Binder variants against the Lj965 prophage protein

The target is the Lj965 prophage protein from Treponema.

Target sequence: MVYNINMSGNLSKEEIEYLLNLEKNCKSSQKYIFPSLGGKIEIELSSTDKKEDFLLDVWRSHIDLTRTKFQNRARNTIPILRLDINSAPHKNPDGVQLGGTHFHIYREGYGDKFAYPLPDEFADCKSPGEFLEKFMDYCHIIKKPIIEEDLFV

Starting binder sequence: SRRERAIEELGRELRPVMARARRRSGRRLTEADLDTAVSLARESASDAENYFFPNGLLPALSEDDERAFPERLDAIDKA

A model of the two together, with the target as the first chain:
Amino acid sequence: MVYNINMSGNLSKEEIEYLLNLEKNCKSSQKYIFPSLGGKIEIELSSTDKKEDFLLDVWRSHIDLTRTKFQNRARNTIPILRLDINSAPHKNPDGVQLGGTHFHIYREGYGDKFAYPLPDEFADCKSPGEFLEKFMDYCHIIKKPIIEEDLFV
Amino acid sequence: SRRERAIEELGRELRPVMARARRRSGRRLTEADLDTAVSLARESASDAENYFFPNGLLPALSEDDERAFPERLDAIDKA
């Protein structure tokens, strides 16, 4: 594997709708710890019918506890959804600019390059844990991983 | 052009950051990855950053490099 994730992918509109709407289940019963500074975890998921595999990526910045990235990858490689919190501002291919907190949804022909304001489901979220819970709901993750928050201090 | 030369210089400044992250992660990074990152940054700094997220480079940055990384990408975007 040389390199880089091809963010533009070749998923058709129909394929992306299929993958987005699949119910997804955590494969493992292990307990995960929400990442500490600079940490990343990758959680394996499968569709209920076991025909598709997914990953849930969770990352936290080395320097800012509120800067996080949550991502769902289809077929273990293709980002179909990503929530960026306090990240770099984003400029869409059509010129629209978003602030550092924005939501990517895969679009045919563009991969994960289009972002949008956060869906309304996230309006009341205050902590990274709350954002992650809503993100998992948005991904249609039914059997959720057990993720404990780090000790407060 | 003047803009193109500035972009090339900023891209070269990213090379040591990528080299350090490569050593920390064990990830194979090439000149093509640098070229891709620079190309993406011309359109959007966040696309360049997100290019490195799934492959493990972003988590592998040191604290100092993470602090500097967005500034370097933003400089390319604005060049």

All structures and binding outcomes here are computed predictions, and none has been measured in an experiment.

1. Is editing the starting binder with D33V/F53R predicted to improve binding, or is it a liability? Result: It's a severe liability, so the start remains the incumbent, the best design so far. Binder F53, in helix 3, lies against target K40, D57, W59, K69, Q71 and R82, whereas binder D33 only grazes the target. The variant finds no reliable placement. Trading a well-packed aromatic ring for a positive charge among basic residues is the likelier cause, though neither edit is isolated.

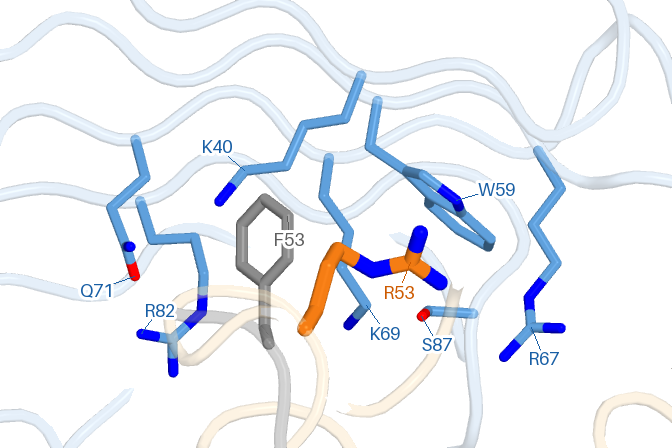
F53R overlaid on the incumbent's pose, with the old side chain gray, the new one orange and target residues, including K40, W59, K69 and R82, blue. Here and below, any dashes link polar atoms that lie close in one sampled model; only those that persist from model to model count as bonds in the text.

2. If we introduce N50E/R67Y, should we expect the binder to improve? Result: No, expect a steep decline. Binder N50, in helix 3, hydrogen-bonds to target K69 and rests against target R82, while binder R67, in helix 4, touches target I63. The variant has no convincing bound structure, and either edit could be responsible.

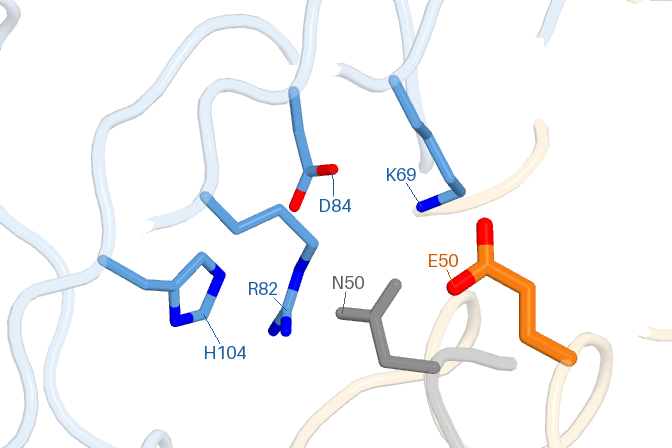
N50E overlaid on the incumbent's pose, near target K69, R82, D84 and H104.

3. Does S46H damage predicted binding to the target? Result: It does; binding suffers badly. Binder S46, in helix 3, nestles against target A88 and H90 and hydrogen-bonds to the latter. This edit alone leaves the binder without a dependable placement, which suggests that an imidazole ring is too bulky for the serine's space.

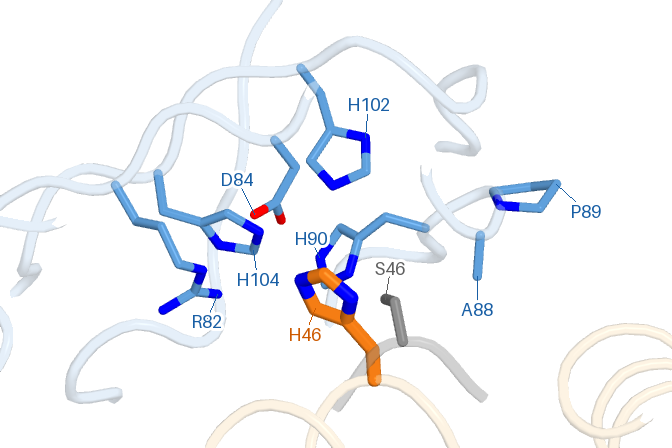
S46H among target A88, P89, H90, H102 and H104.

4. Does the R28K/E49K variant retain less predicted affinity than the incumbent? Result: Yes, it retains far less. Binder R28 sits in a loop with no lasting target contact, but binder E49, in helix 3, forms a salt bridge with target R67 and leans on target K69. No credible complex emerges, probably because reversing the charge at position 49 turns attraction into repulsion, though R28K is not tested separately.

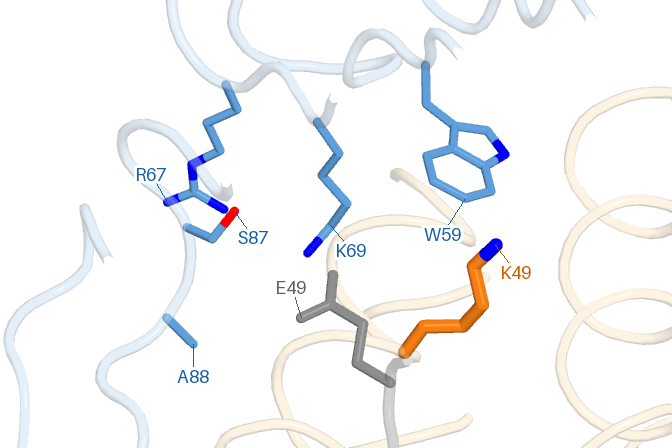
E49K beside target W59, R67 and K69.

5. Does Y51R improve modelled binding, or is it a liability? Result: It's a major liability. Binder Y51, in helix 3, rests on target N4, and with arginine there the binder's placement becomes uncertain. That modest contact does not readily explain so large a loss.

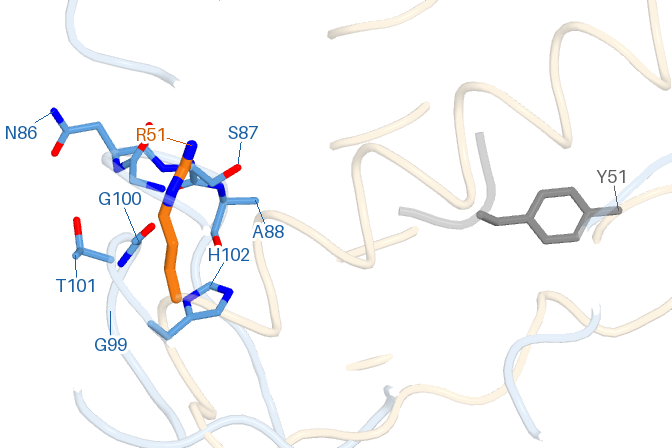
Y51R overlaid on the incumbent's pose, with target I85, N86, S87, A88 and H102.

6. Should we expect T36R/P54Q to improve the binder? Result: No, expect no meaningful change, and the incumbent stays. In helix 3, binder P54 only skims the target, while Q54 hydrogen-bonds to target Q71 and D112. In helix 2, binder T36 brushes target N4, while R36 brings its positive charge near target K113. Binder F53 also loses contact with target D57. The gains and losses may cancel, or may all be small.

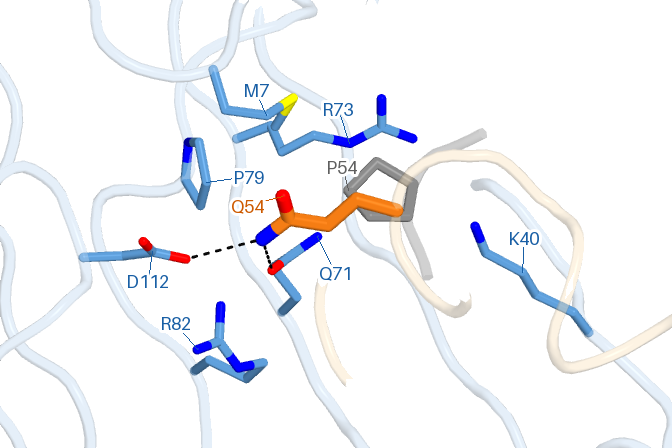
P54Q near target Q71, R73, P79 and D112.

7. Is E43R/D47N predicted to damage binding? Result: It is; binding suffers heavily. Binder E43 in helix 2 and D47 in helix 3 make only glancing contact with target K91 and K113, yet the variant has no trustworthy bound position. Removing both acids and adding an arginine plausibly spoils the attraction to these lysines, which needs no tight packing.

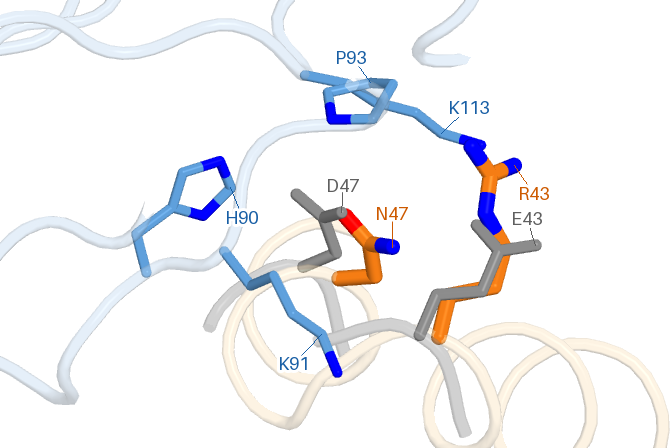
E43R/D47N overlaid on the incumbent's pose, near target H90, K91, P93 and K113.

8. Does the P54Q/D74R variant retain less computed affinity than the incumbent? Result: No, it holds more and becomes the incumbent. Binder Q54 again replaces proline's faint contacts with hydrogen bonds to target Q71 and D112, and now also meets target P79. Binder F53 again loses target D57. In helix 4, binder D74 has no persistent contact, and R74 approaches the like-charged target R67. These contacts do not clearly explain why this pair outperforms T36R/P54Q.

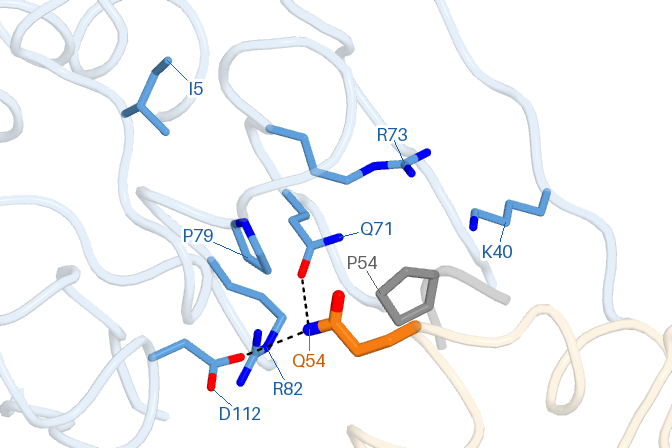
P54Q with target K40, Q71, P79, R82 and D112.

9. Is T36R alone expected to improve binding, or is it a liability? Result: Neither; it's neutral and is not kept. Binder T36 has no consistent contact in this incumbent, and R36 again comes near target K113. That pairing of like charges appears to cost little, perhaps because it lies at the interface's edge.

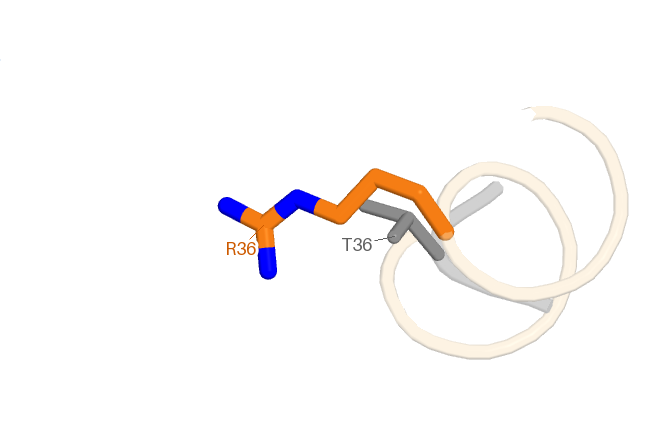
T36R, with no target residue close enough to be drawn.

10. If we introduce F53T, should we expect the binder to improve? Result: No, expect a sharp decline. Binder F53 fits against target K40, W59, K69, Q71 and R82, and the threonine variant cannot be placed with confidence. Threonine adds no charge, so the loss of the ring's broad nonpolar surface seems sufficient, which would also account for the F53R variant.

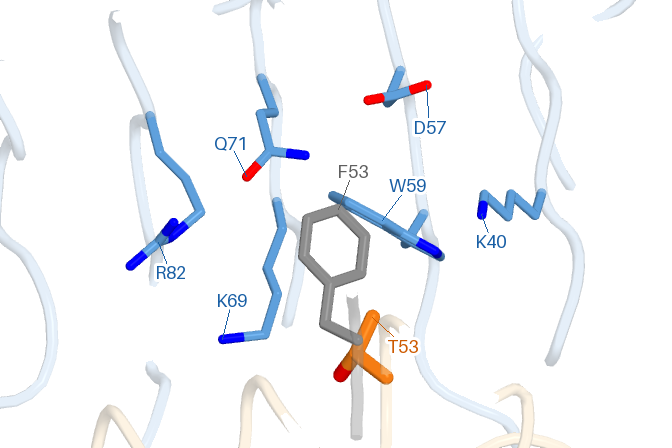
F53T facing target K40, W59, K69, Q71 and R82.

11. Does S46H/L58W damage modelled binding? Result: It does; binding suffers greatly. Binder S46 hydrogen-bonds to target H90 and, backbone to backbone, to target P89. Binder L58, in a loop, lies on target W59 and K69. The variant yields no reliable complex. Since S46H is already very harmful alone, this says little about tryptophan at position 58.

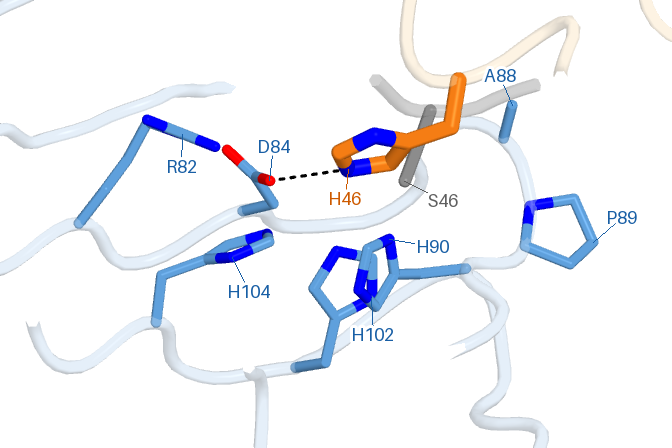
S46H beside target D84, P89, H90, H102 and H104.

12. Is the S46D/D77E variant predicted to retain less affinity than the incumbent? Result: No, it holds more, and both edits carry forward. Binder D46 keeps serine's hydrogen bond to target H90 and adds one to target H102, despite lying near the acidic target D84. In helix 4, binder D77 grazes target P89, while E77 makes no regular contact. Binder S44 loses its hold on target K91, and binder E49 its bond to the target A88 backbone. A compact carboxylate among histidines plausibly outweighs these costs, though S46D is not isolated.

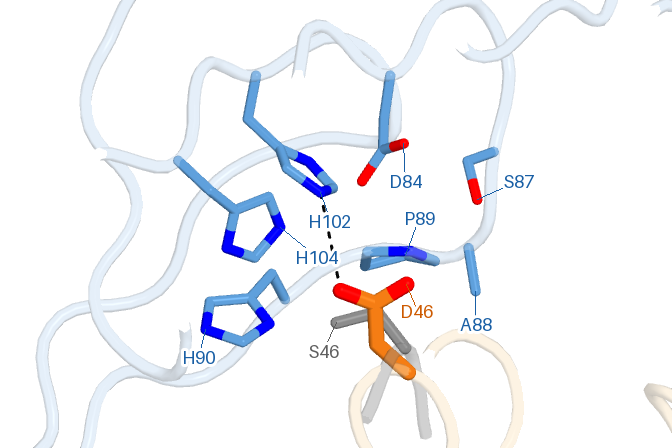
S46D among target D84, H90, H102 and H104.

13. Does D46W/N50R improve predicted binding, or is it a liability? Result: It's a serious liability. Binder D46 hydrogen-bonds to target H90 and H102, and binder N50 to target K69 and R82. The variant has no well-defined placement. Tryptophan may crowd the histidines and arginine may repel the basic residues, but their effects cannot be separated.

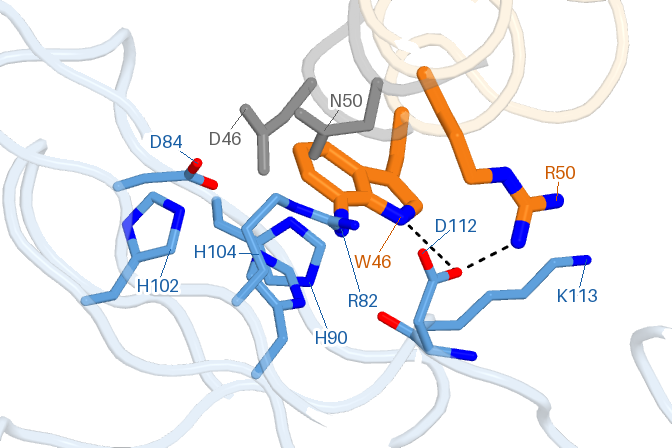
D46W/N50R near target R82, D84, H90, H102 and D112.

14. With P70L introduced, should we expect the binder to improve? Result: Yes, a large improvement is expected, and this variant takes over as incumbent. Binder P70, in helix 4, scarcely reaches target R67, whereas L70 settles against target R67 and A88. Binder S44 regains target K91, although binder R3 now nears that lysine's like charge. Binder N50 loses its bond to target K69, and binder Q54 its contact with target P79. Leucine probably helps both by adding packing and by replacing a proline, which tends to disrupt helices.

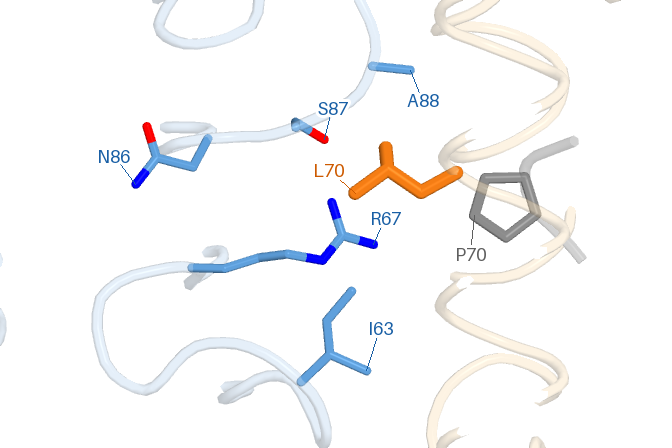
P70L beside target I63, R67, N86 and A88.

15. Is S44N/E66R expected to damage binding? Result: It is; binding suffers severely. Binder N44, in a loop, preserves serine's contacts with target H90 and K91. Binder E66, in helix 4, hydrogen-bonds to target S61 and H62 and forms a salt bridge with target R67, while R66 merely brushes target L37, G38, W59 and I63. The binder shifts: its D47 pairs with target K113, and its N50 trades bonds with target Y3 and R82 for target K69. Losing the glutamate's network is the likelier cause, though the edits come together.

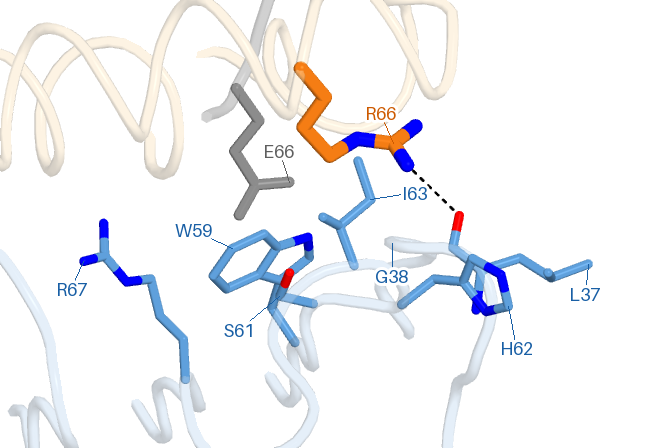
E66R with target W59, S61, H62, I63 and R67.

16. Does the E43D/N50Y variant retain less modelled affinity than the incumbent? Result: Yes, it retains much less. Binder N50 here hydrogen-bonds to target Y3, R82 and D112, while binder E43 only skirts target K91. No persuasive complex is predicted. E43D keeps its charge, so suspicion falls mainly on a bulky tyrosine disrupting the asparagine's bonds.

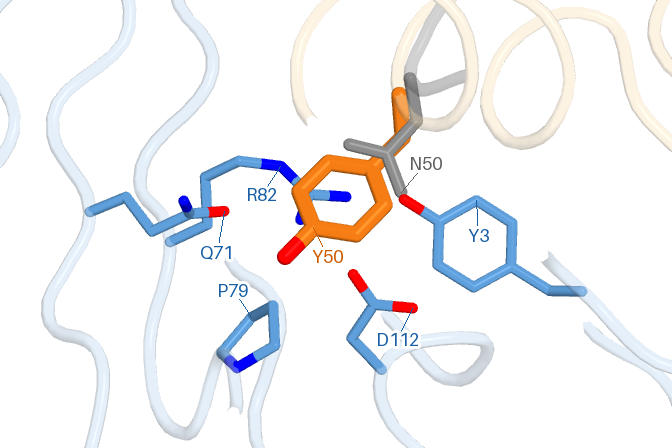
N50Y overlaid on the incumbent's pose, near target Y3, R82 and D112.

The best design overall is variant 14, which carries S46D/P54Q/P70L/D74R/D77E. It is predicted to bind far better than the start, with a confidently modelled interface.

Final binder sequence: SRRERAIEELGRELRPVMARARRRSGRRLTEADLDTAVSLARESADDAENYFFQNGLLPALSEDDERAFLERLRAIEKA

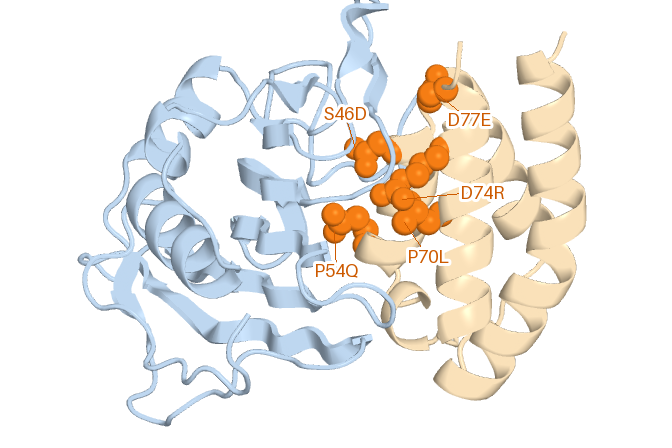
The whole final complex, with the target pale blue, the binder pale orange and the side chains that differ from the start as orange spheres.

The predictions favor a binder that engages this target mainly through helices 3 and 4. For packing, they favor phenylalanine at binder position 53, against target W59 and its neighbours, and leucine at 70, against target R67 and A88. Tyrosine is preferred to arginine at binder position 51, for unclear reasons. Single edits support each of these preferences.

The polar preferences rest mostly on paired edits and are less certain. Binder position 46 suits a small hydrogen-bonding side chain, aspartate or serine, beside target H90. Binder positions 49 and 66 suit glutamates that pair with target R67, and binder position 50 suits asparagine, since every variant replacing it fares far worse. Binder Q54, bonded to target Q71, is favored together with binder R74, which in the final design bonds to the backbone of target N86.

The predictions disfavor bulky side chains at binder positions 46 and 50, loss of the ring at 53 and proline at 70. They also argue against positive charge at binder positions 43, 49, 50, 53 and 66, which face the target's lysines and arginines.